# Nanobody replacements against the Fe-S cluster assembly protein HesB

The target, HesB from a Streptosporangiales bacterium: MLALTDNAVSVIRQLASTTETPETTGVRIATSDEETLSLALAPEATDGDQVVENQGARVYLAGDAATLLNDRTLDAAVEEDGSVQFFVAPDAPETPQEG

The starting nanobody, numbered sequentially like the target: QVQLVESGGGLVQPRGSLRLSCAASGFGTILLKRSWYRQAPGKEREMVSTIDLLYGTTNYSDSVKGRFTISRDNAKNTVYLHMNSLKPEDTAVYYCNAGTRPDGPWGQGTQVTVSS

Predicted structure:
Amino acid sequence: MLALTDNAVSVIRQLASTTETPETTGVRIATSDEETLSLALAPEATDGDQVVENQGARVYLAGDAATLLNDRTLDAAVEEDGSVQFFVAPDAPETPQEG
Amino acid sequence: QVQLVESGGGLVQPRGSLRLSCAASGFGTILLKRSWYRQAPGKEREMVSTIDLLYGTTNYSDSVKGRFTISRDNAKNTVYLHMNSLKPEDTAVYYCNAGTRPDGPWGQGTQVTVSS
């Protein structure tokens, strides 16, 4: 099952609460192609979605995305200009990060 | 729509080192793979390195293997290309890509010049 960091929970809750949207609003993640996932606000789950809830944050995973993200962690970063970026932490051995 | 910004290029002597950065931004897309390409004058754009952000797997072209290292900083949504033992033939404009396919989108690129 996909895990959410505290940052991801906070950002998802904020995004879902800033519009005139249903209480079930969350972020939906689906495959866009083999190298990207799409992420968008969704008012509810689509048939066949896996639902992940954590502390009031909802994530809806389309079938292929649910398989790819199984046992992974979704994180988010808020940049200094206020923009939001979501990313996935790896489950494999770390890649060297030295310069 | 994702935006890519390359930086870190410059003039460097042979056998020198340089680190390039590629920051990605844009709500609505999670990138699973990132890559570096380069284009030397008069040549086609060629793959240099790729990284799989889900599994951590890296790949390198034969021309740079053992000299270049791709890495990432997920919190900054940034990938790096650490280039060591630079050669004149590494002179090129270096581009990052939001995947591994050569059809874009691309940033404006960053020029790397190894002394000539």

All structures and binding changes here are computer predictions, not laboratory measurements.

## G28M

Problem: Identify the impact of G28M on the predicted binding strength of this binder.

Solution: Predicted binding strength increases. In the binder's CDR1 loop, Gly28 makes a backbone hydrogen bond with target Leu39. Met28 keeps it and adds side-chain packing on the same leucine, a hydrophobic match that probably explains the gain. Binder Ile30 and Ala75 also pick up target Phe87, while binder Phe27 lets go of target Leu15, Leu39 and Phe86. This mutant becomes the running best.

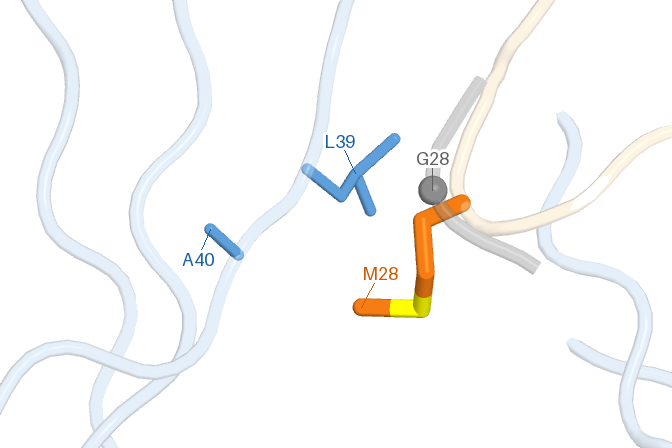
G28M beside target Leu39 and Ala40, with the old side chain gray, the new one orange and target residues blue. Dashes in these pictures mark polar contacts in a single prediction; the text follows the consensus of the predictions, so the two can differ.

## L32T

Problem: What happens to binding of the target when the binder carries L32T?

Solution: Binding probably deteriorates sharply. CDR1 residue Leu32 forms a backbone hydrogen bond with target Glu35 and rests against target Glu35, Thr36 and Leu37. With threonine, no reliable binding pose emerges. The shorter, more polar side chain may be unable to reproduce that fit.

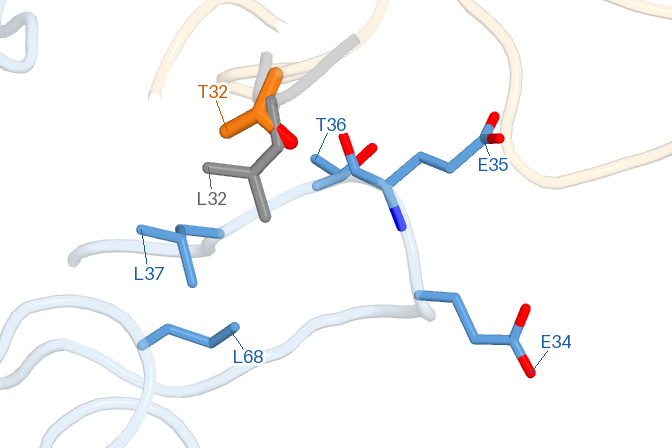
L32T overlaid on the earlier design's pose, near target Glu35, Thr36 and Leu37.

## L54P/T100Y

Problem: Is L54P/T100Y deleterious to binding of the target?

Solution: Yes, it is predicted to be highly deleterious. The binder's Leu54, in CDR2, packs against target Leu68 and Val88, and its Thr100, in CDR3, hydrogen-bonds to target Glu35. The mutant cannot be placed with confidence. Proline restricts the backbone and tyrosine is much bulkier than threonine, so either could be responsible.

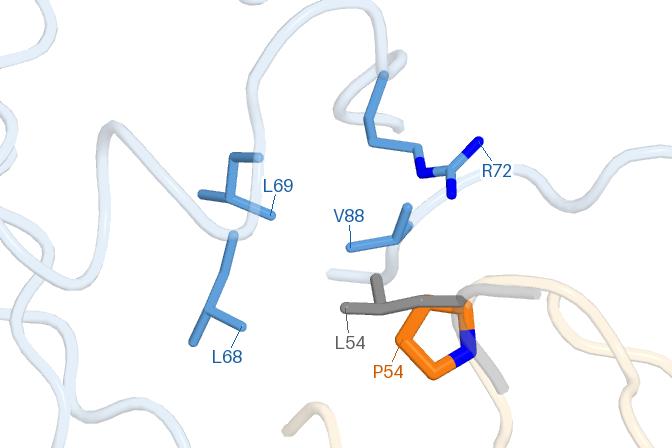
L54P overlaid on the earlier design's pose, near target Leu68, Leu69, Arg72 and Val88.

## L32F

Problem: Does the L32F mutant lose predicted affinity for the target?

Solution: Yes, a great deal of predicted affinity is lost. Leucine's snug contact with target Glu35 through Leu37 gives way to an uncertain pose. Phenylalanine is hydrophobic too, which suggests that binder position 32 also demands a particular size and shape.

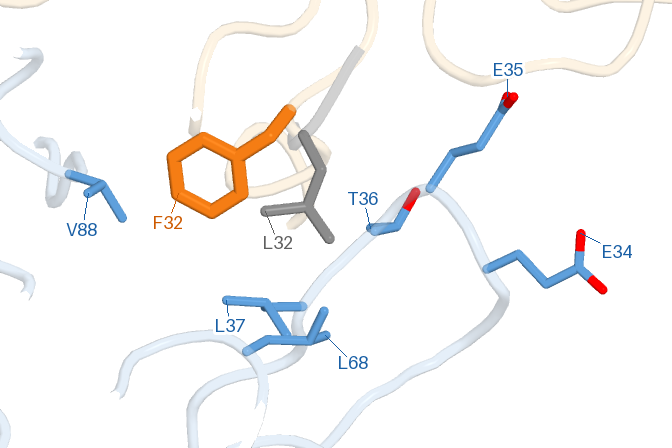
L32F overlaid on the earlier design's pose, near target Glu35, Leu37, Leu68 and Val88.

## I30Y

Problem: True or false: relative to the running best, I30Y would favor binding to the target.

Solution: False; it is expected to strongly disfavor binding. Ile30 in CDR1 pairs its backbone with target Leu37 and nestles among target Leu37, Leu39, Phe86 and Phe87. Tyrosine yields no dependable pose, perhaps because a large ring with a polar tip fits this hydrophobic patch poorly.

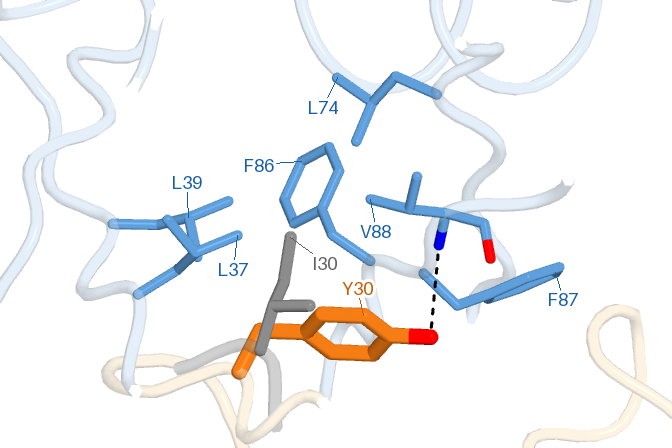
I30Y among target Leu37, Leu39, Phe86 and Phe87.

## L31P

Problem: Would L31P disrupt binding to the target?

Solution: Yes, modelled binding is weakened. Leucine and proline at this CDR1 position both only graze target Glu35 and Thr36, so contacts do not explain the loss. Proline may strain the backbone between binder Ile30 and Leu32, which both hydrogen-bond to the target.

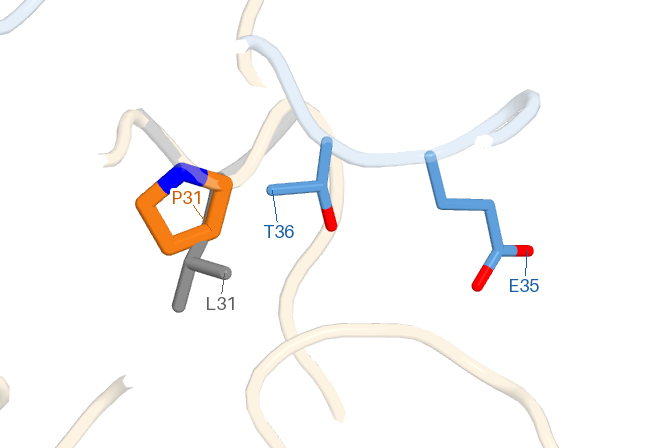
L31P beside target Glu35 and Thr36.

## L32Q/T100I

Problem: Identify the impact of L32Q/T100I on predicted binding strength.

Solution: Predicted binding strength decreases steeply. Binder Leu32 and Thr100 both hold target Glu35, and with both replaced the complex has no convincing arrangement. Glutamine makes a hydrophobic contact polar, while isoleucine lacks threonine's hydrogen-bonding hydroxyl. This mutant alone cannot separate the two effects.

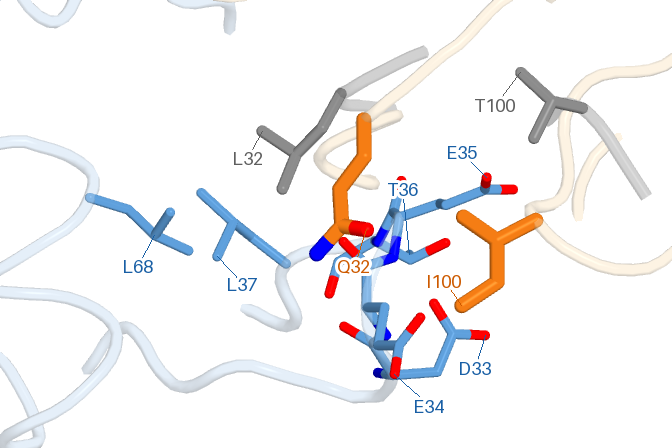
L32Q/T100I overlaid on the earlier design's pose, near target Asp33 through Leu37.

## L53I/Y55D

Problem: What happens to binding of the target when the binder carries L53I/Y55D?

Solution: Binding probably improves. Both replacements lie in CDR2, where position 53 has no consistent target contact before or after. Binder Tyr55 leans on target Arg72, whereas Asp55 only brushes it, and binder Ile30 loses target Phe87. Aspartate's charge could complement the arginine, but no salt bridge appears. The contacts leave the gain unexplained, and neither replacement can take sole credit. Both join G28M in the running best.

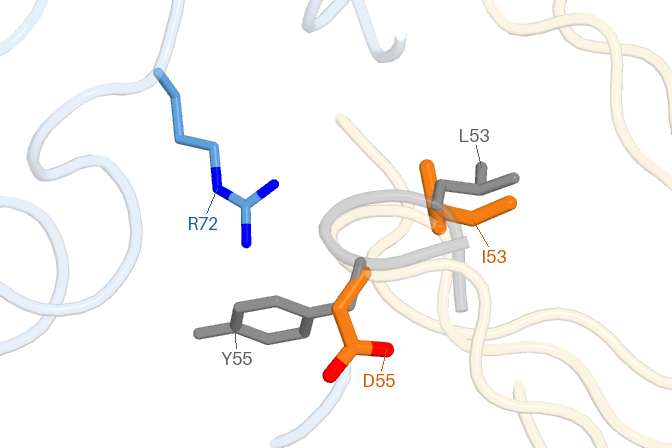
L53I/Y55D with target Arg72.

## L32D

Problem: Is L32D deleterious to binding of the target?

Solution: Yes, severely so in the prediction, which finds no trustworthy pose. Aspartate gives up the hydrophobic surface that binder Leu32 presents to target Leu37. It would also put a negative charge beside target Glu35, a possible further penalty.

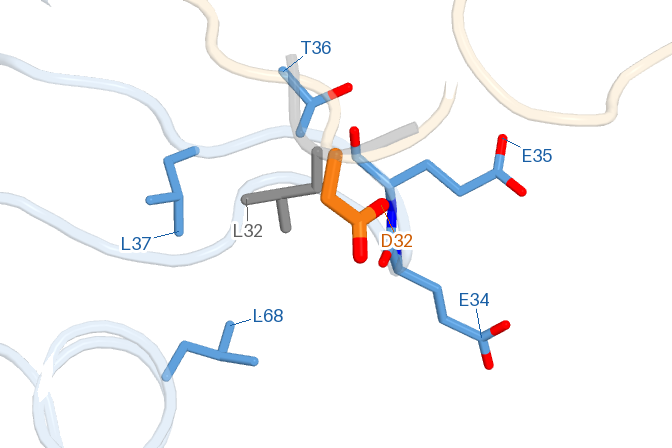
L32D overlaid on the earlier design's pose, near target Glu34, Glu35 and Leu37.

## I30P

Problem: Does the I30P mutant lose predicted affinity for the target?

Solution: Yes, predicted affinity falls a long way, and the pose becomes uncertain. Binder Ile30 supplies a backbone hydrogen bond to target Leu37 and packing on target Leu37, Leu39 and Phe86. Proline has no amide hydrogen and a shorter reach, so it may compromise both. Together with tyrosine, it suggests a site closely matched to isoleucine.

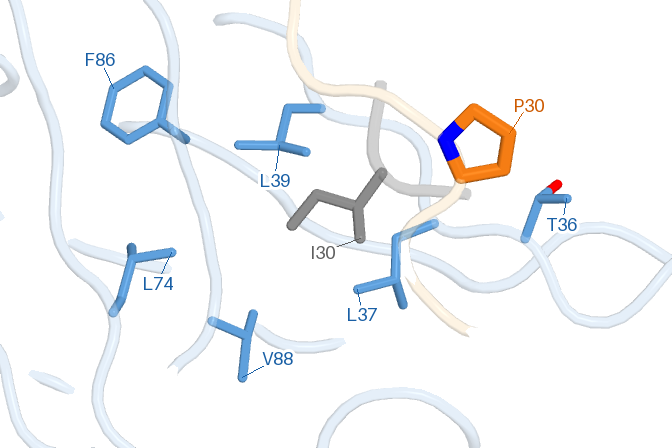
I30P among target Leu37, Leu39 and Phe86.

## L31Q/D55T

Problem: True or false: relative to the running best, L31Q/D55T would favor binding to the target.

Solution: False; it is expected to disfavor binding heavily. Binder position 31 still skims target Glu35 and Thr36, and position 55 still skims target Arg72, so the contacts offer no explanation. Leu31 might support the shape of CDR1, or Asp55's charge might matter, but the two are not separated here.

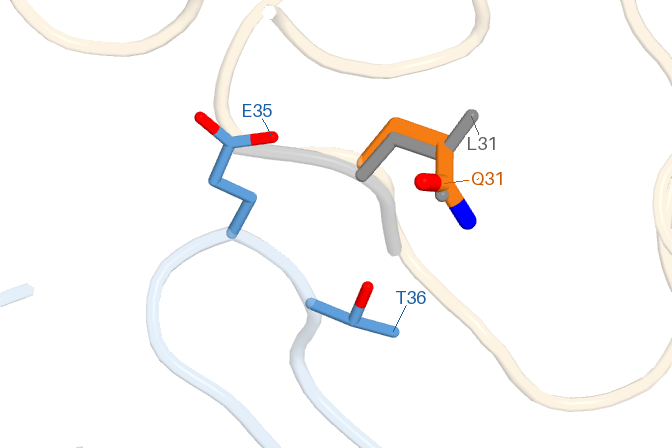
L31Q beside target Glu35 and Thr36.

## G104A

Problem: Would G104A disrupt binding to the target?

Solution: No, it enhances predicted binding. Neither glycine nor alanine at this CDR3 position keeps in contact with the target, and the only difference is that binder Met28 loses a contact with target Leu15. That does not account for a gain. Alanine may instead steady CDR3 by limiting backbone flexibility. G104A is carried into the running best.

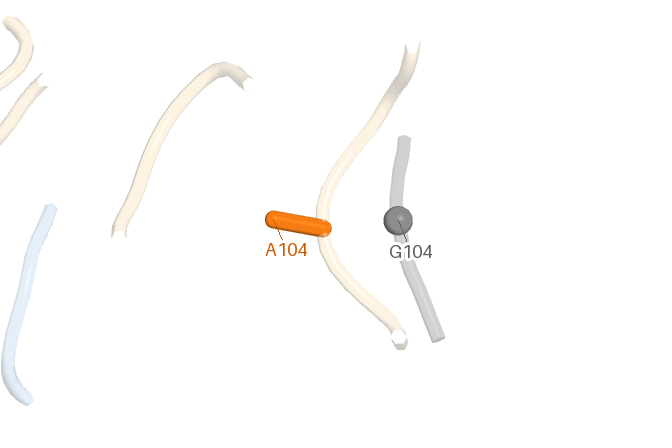
G104A, with no target residue close enough to be drawn.

## L54A

Problem: Identify the impact of L54A on predicted binding strength.

Solution: Predicted binding strength decreases. Binder Leu54 packs on target Leu68 and Val88 and makes a backbone hydrogen bond to target Arg72. Ala54 instead rests on that arginine and pairs its backbone with target Asp91. Binder Asn74 gains target Pro90, while binder Leu32 loses target Thr36. The new contacts apparently cannot make up for leucine's hydrophobic fit.

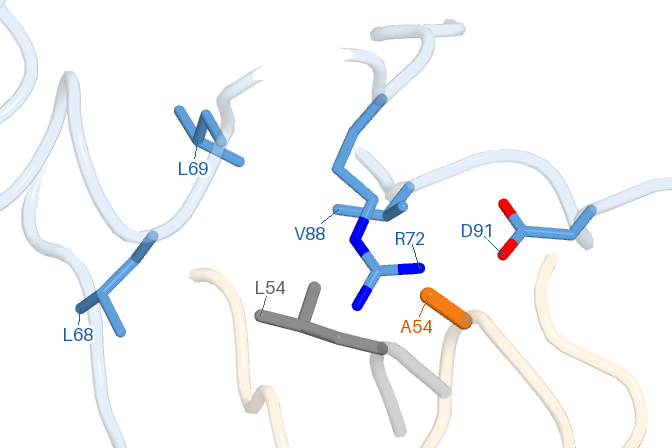
L54A near target Leu68, Arg72, Val88 and Asp91.

## T57Y

Problem: What happens to binding of the target when the binder carries T57Y?

Solution: Binding probably stays about level. Neither threonine nor tyrosine at this CDR2 position makes lasting contact with the target, so the added ring seems to have nothing to grip. The running best keeps Thr57.

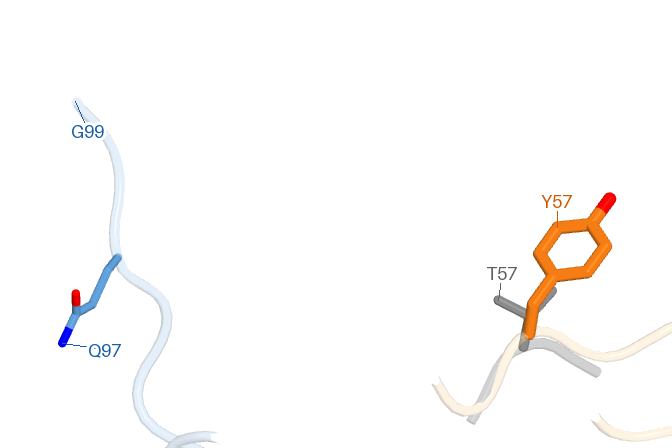
T57Y with target Gln97 and Gly99.

## L32Q

Problem: Is L32Q deleterious to binding of the target?

Solution: Yes, it is predicted to be very deleterious. Even with binder Thr100 intact, glutamine leaves the pose unresolved, so it can do this damage without T100I. Its polar amide is probably a poor substitute for leucine against target Glu35, Thr36 and Leu37.

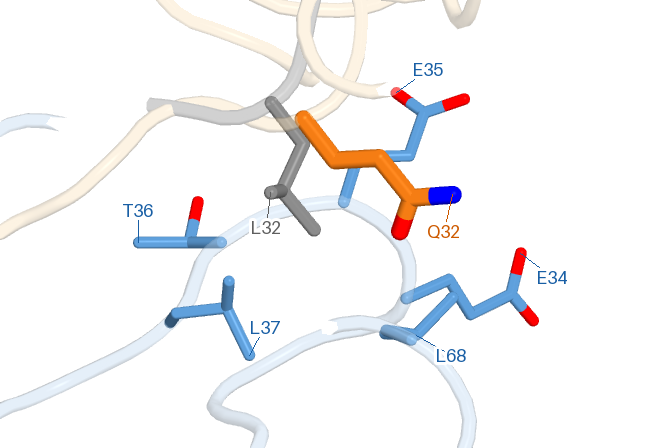
L32Q overlaid on the earlier design's pose, near target Glu35, Thr36 and Leu37.

## T57Q

Problem: Does the T57Q mutant lose predicted affinity for the target?

Solution: No, predicted affinity is roughly preserved. Like threonine and tyrosine, glutamine finds no steady partner on the target, consistent with binder position 57 lying outside the working interface. The running best is unchanged.

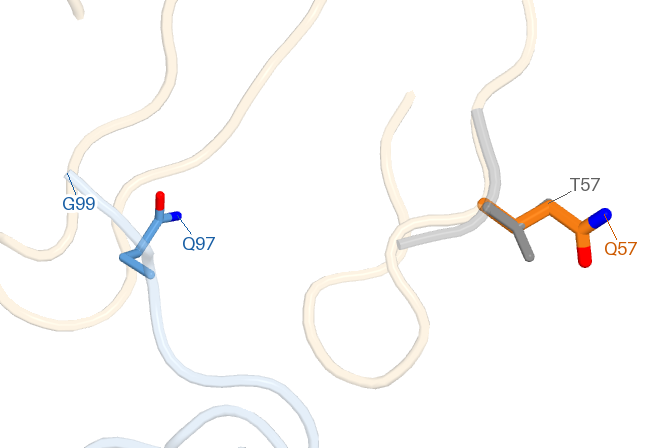
T57Q with target Gln97 and Gly99.

## G26E

Problem: True or false: relative to the running best, G26E would favor binding to the target.

Solution: False; predicted binding is essentially unaffected. CDR1 residue Gly26 lightly touches target Gln85, and glutamate adds only a glancing contact with target Val84. The charge seems tolerated at this rim position but brings no clear benefit, and Gly26 stays.

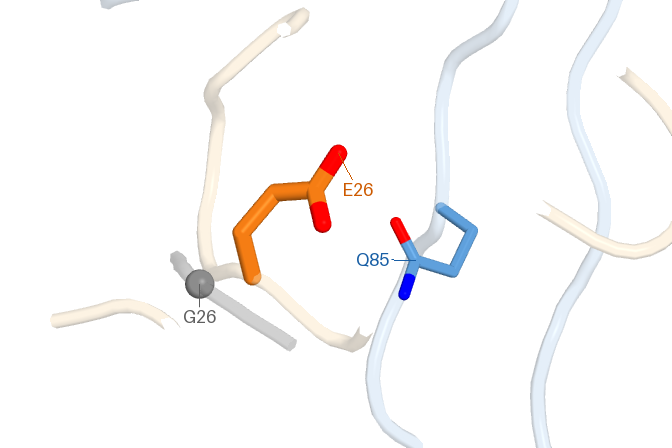
G26E beside target Gln85.

## L54F

Problem: Would L54F disrupt binding to the target?

Solution: Yes, modelled binding is badly disrupted. Binder Phe54 keeps leucine's packing on target Leu68 and Val88 and its backbone hydrogen bond to target Arg72. It even adds packing on target Leu69 and Arg72, so lost contacts are not the cause. Since alanine also does worse, the site may need a medium-sized side chain, with the ring crowding it.

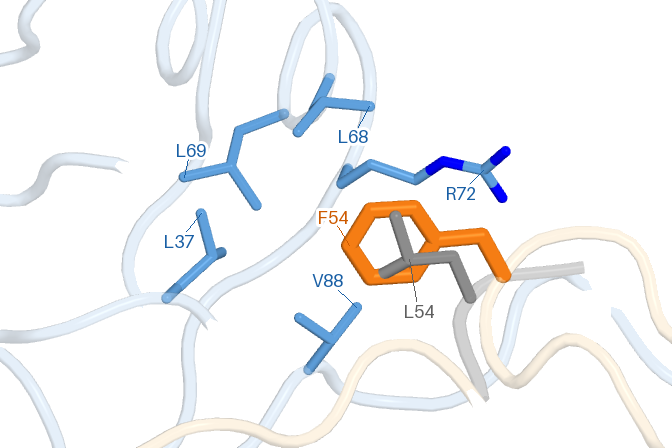
L54F among target Leu68, Leu69, Arg72 and Val88.

## L32R

Problem: Identify the impact of L32R on predicted binding strength.

Solution: Predicted binding strength decreases greatly. Arginine might seem a natural partner for target Glu35, yet no credible pose replaces the one that binder Leu32 holds against Glu35 through Leu37. Small, aromatic, polar and charged replacements all fare poorly here, pointing to a need for leucine's shape and hydrophobicity together.

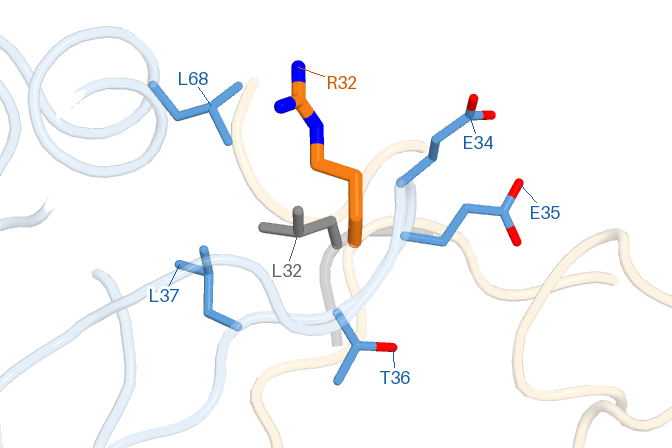
L32R overlaid on the earlier design's pose, near target Glu34, Glu35 and Leu37.

## What the predictions favor against HesB

The best design overall is G28M/L53I/Y55D/G104A, with a confidently modelled interface and far better predicted binding than the start.

Its sequence: QVQLVESGGGLVQPRGSLRLSCAASGFMTILLKRSWYRQAPGKEREMVSTIDILDGTTNYSDSVKGRFTISRDNAKNTVYLHMNSLKPEDTAVYYCNAGTRPDAPWGQGTQVTVSS

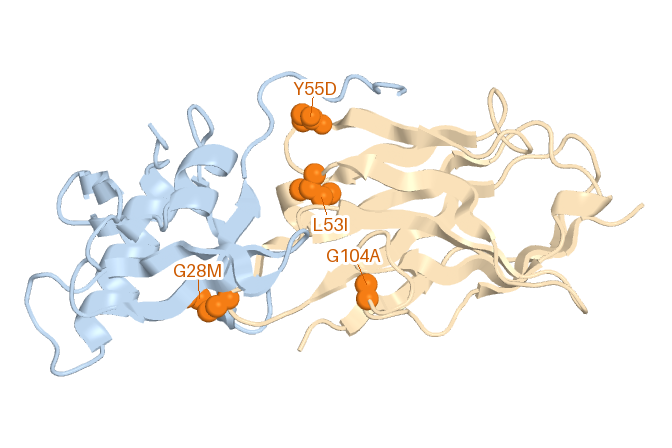
The final complex, with the target pale blue, the binder pale orange and side chains that differ from the start as orange spheres.

The predictions favor a CDR1 whose residues 28, 30 and 32 form backbone hydrogen bonds with target Leu39, Leu37 and Glu35, respectively. Each does best with a nonpolar, non-aromatic side chain: Met28 and Ile30 cover the patch around target Leu39 and Phe86, and Leu32 lies along target Glu35 through Leu37. In CDR2, Leu54 appears to be the right size for target Leu68 and Val88.

Polar partners surround target Glu35, with hydrogen bonds from binder Thr100 and a salt bridge from binder Arg101, while binder Lys33 packs against it. From the binder's framework, Asn74 hydrogen-bonds to the backbone of target Val88, and Ala75 touches target Phe87. None of these is tested on its own.

The predictions also favor binder Ala104 and the Ile53/Asp55 pair, for reasons the contacts do not reveal, and tolerate the replacements tried at binder positions 26 and 57. They argue against replacing binder Leu32, against proline at binder positions 30 and 31, against aromatic rings at 30 and 54, and against shrinking Leu54.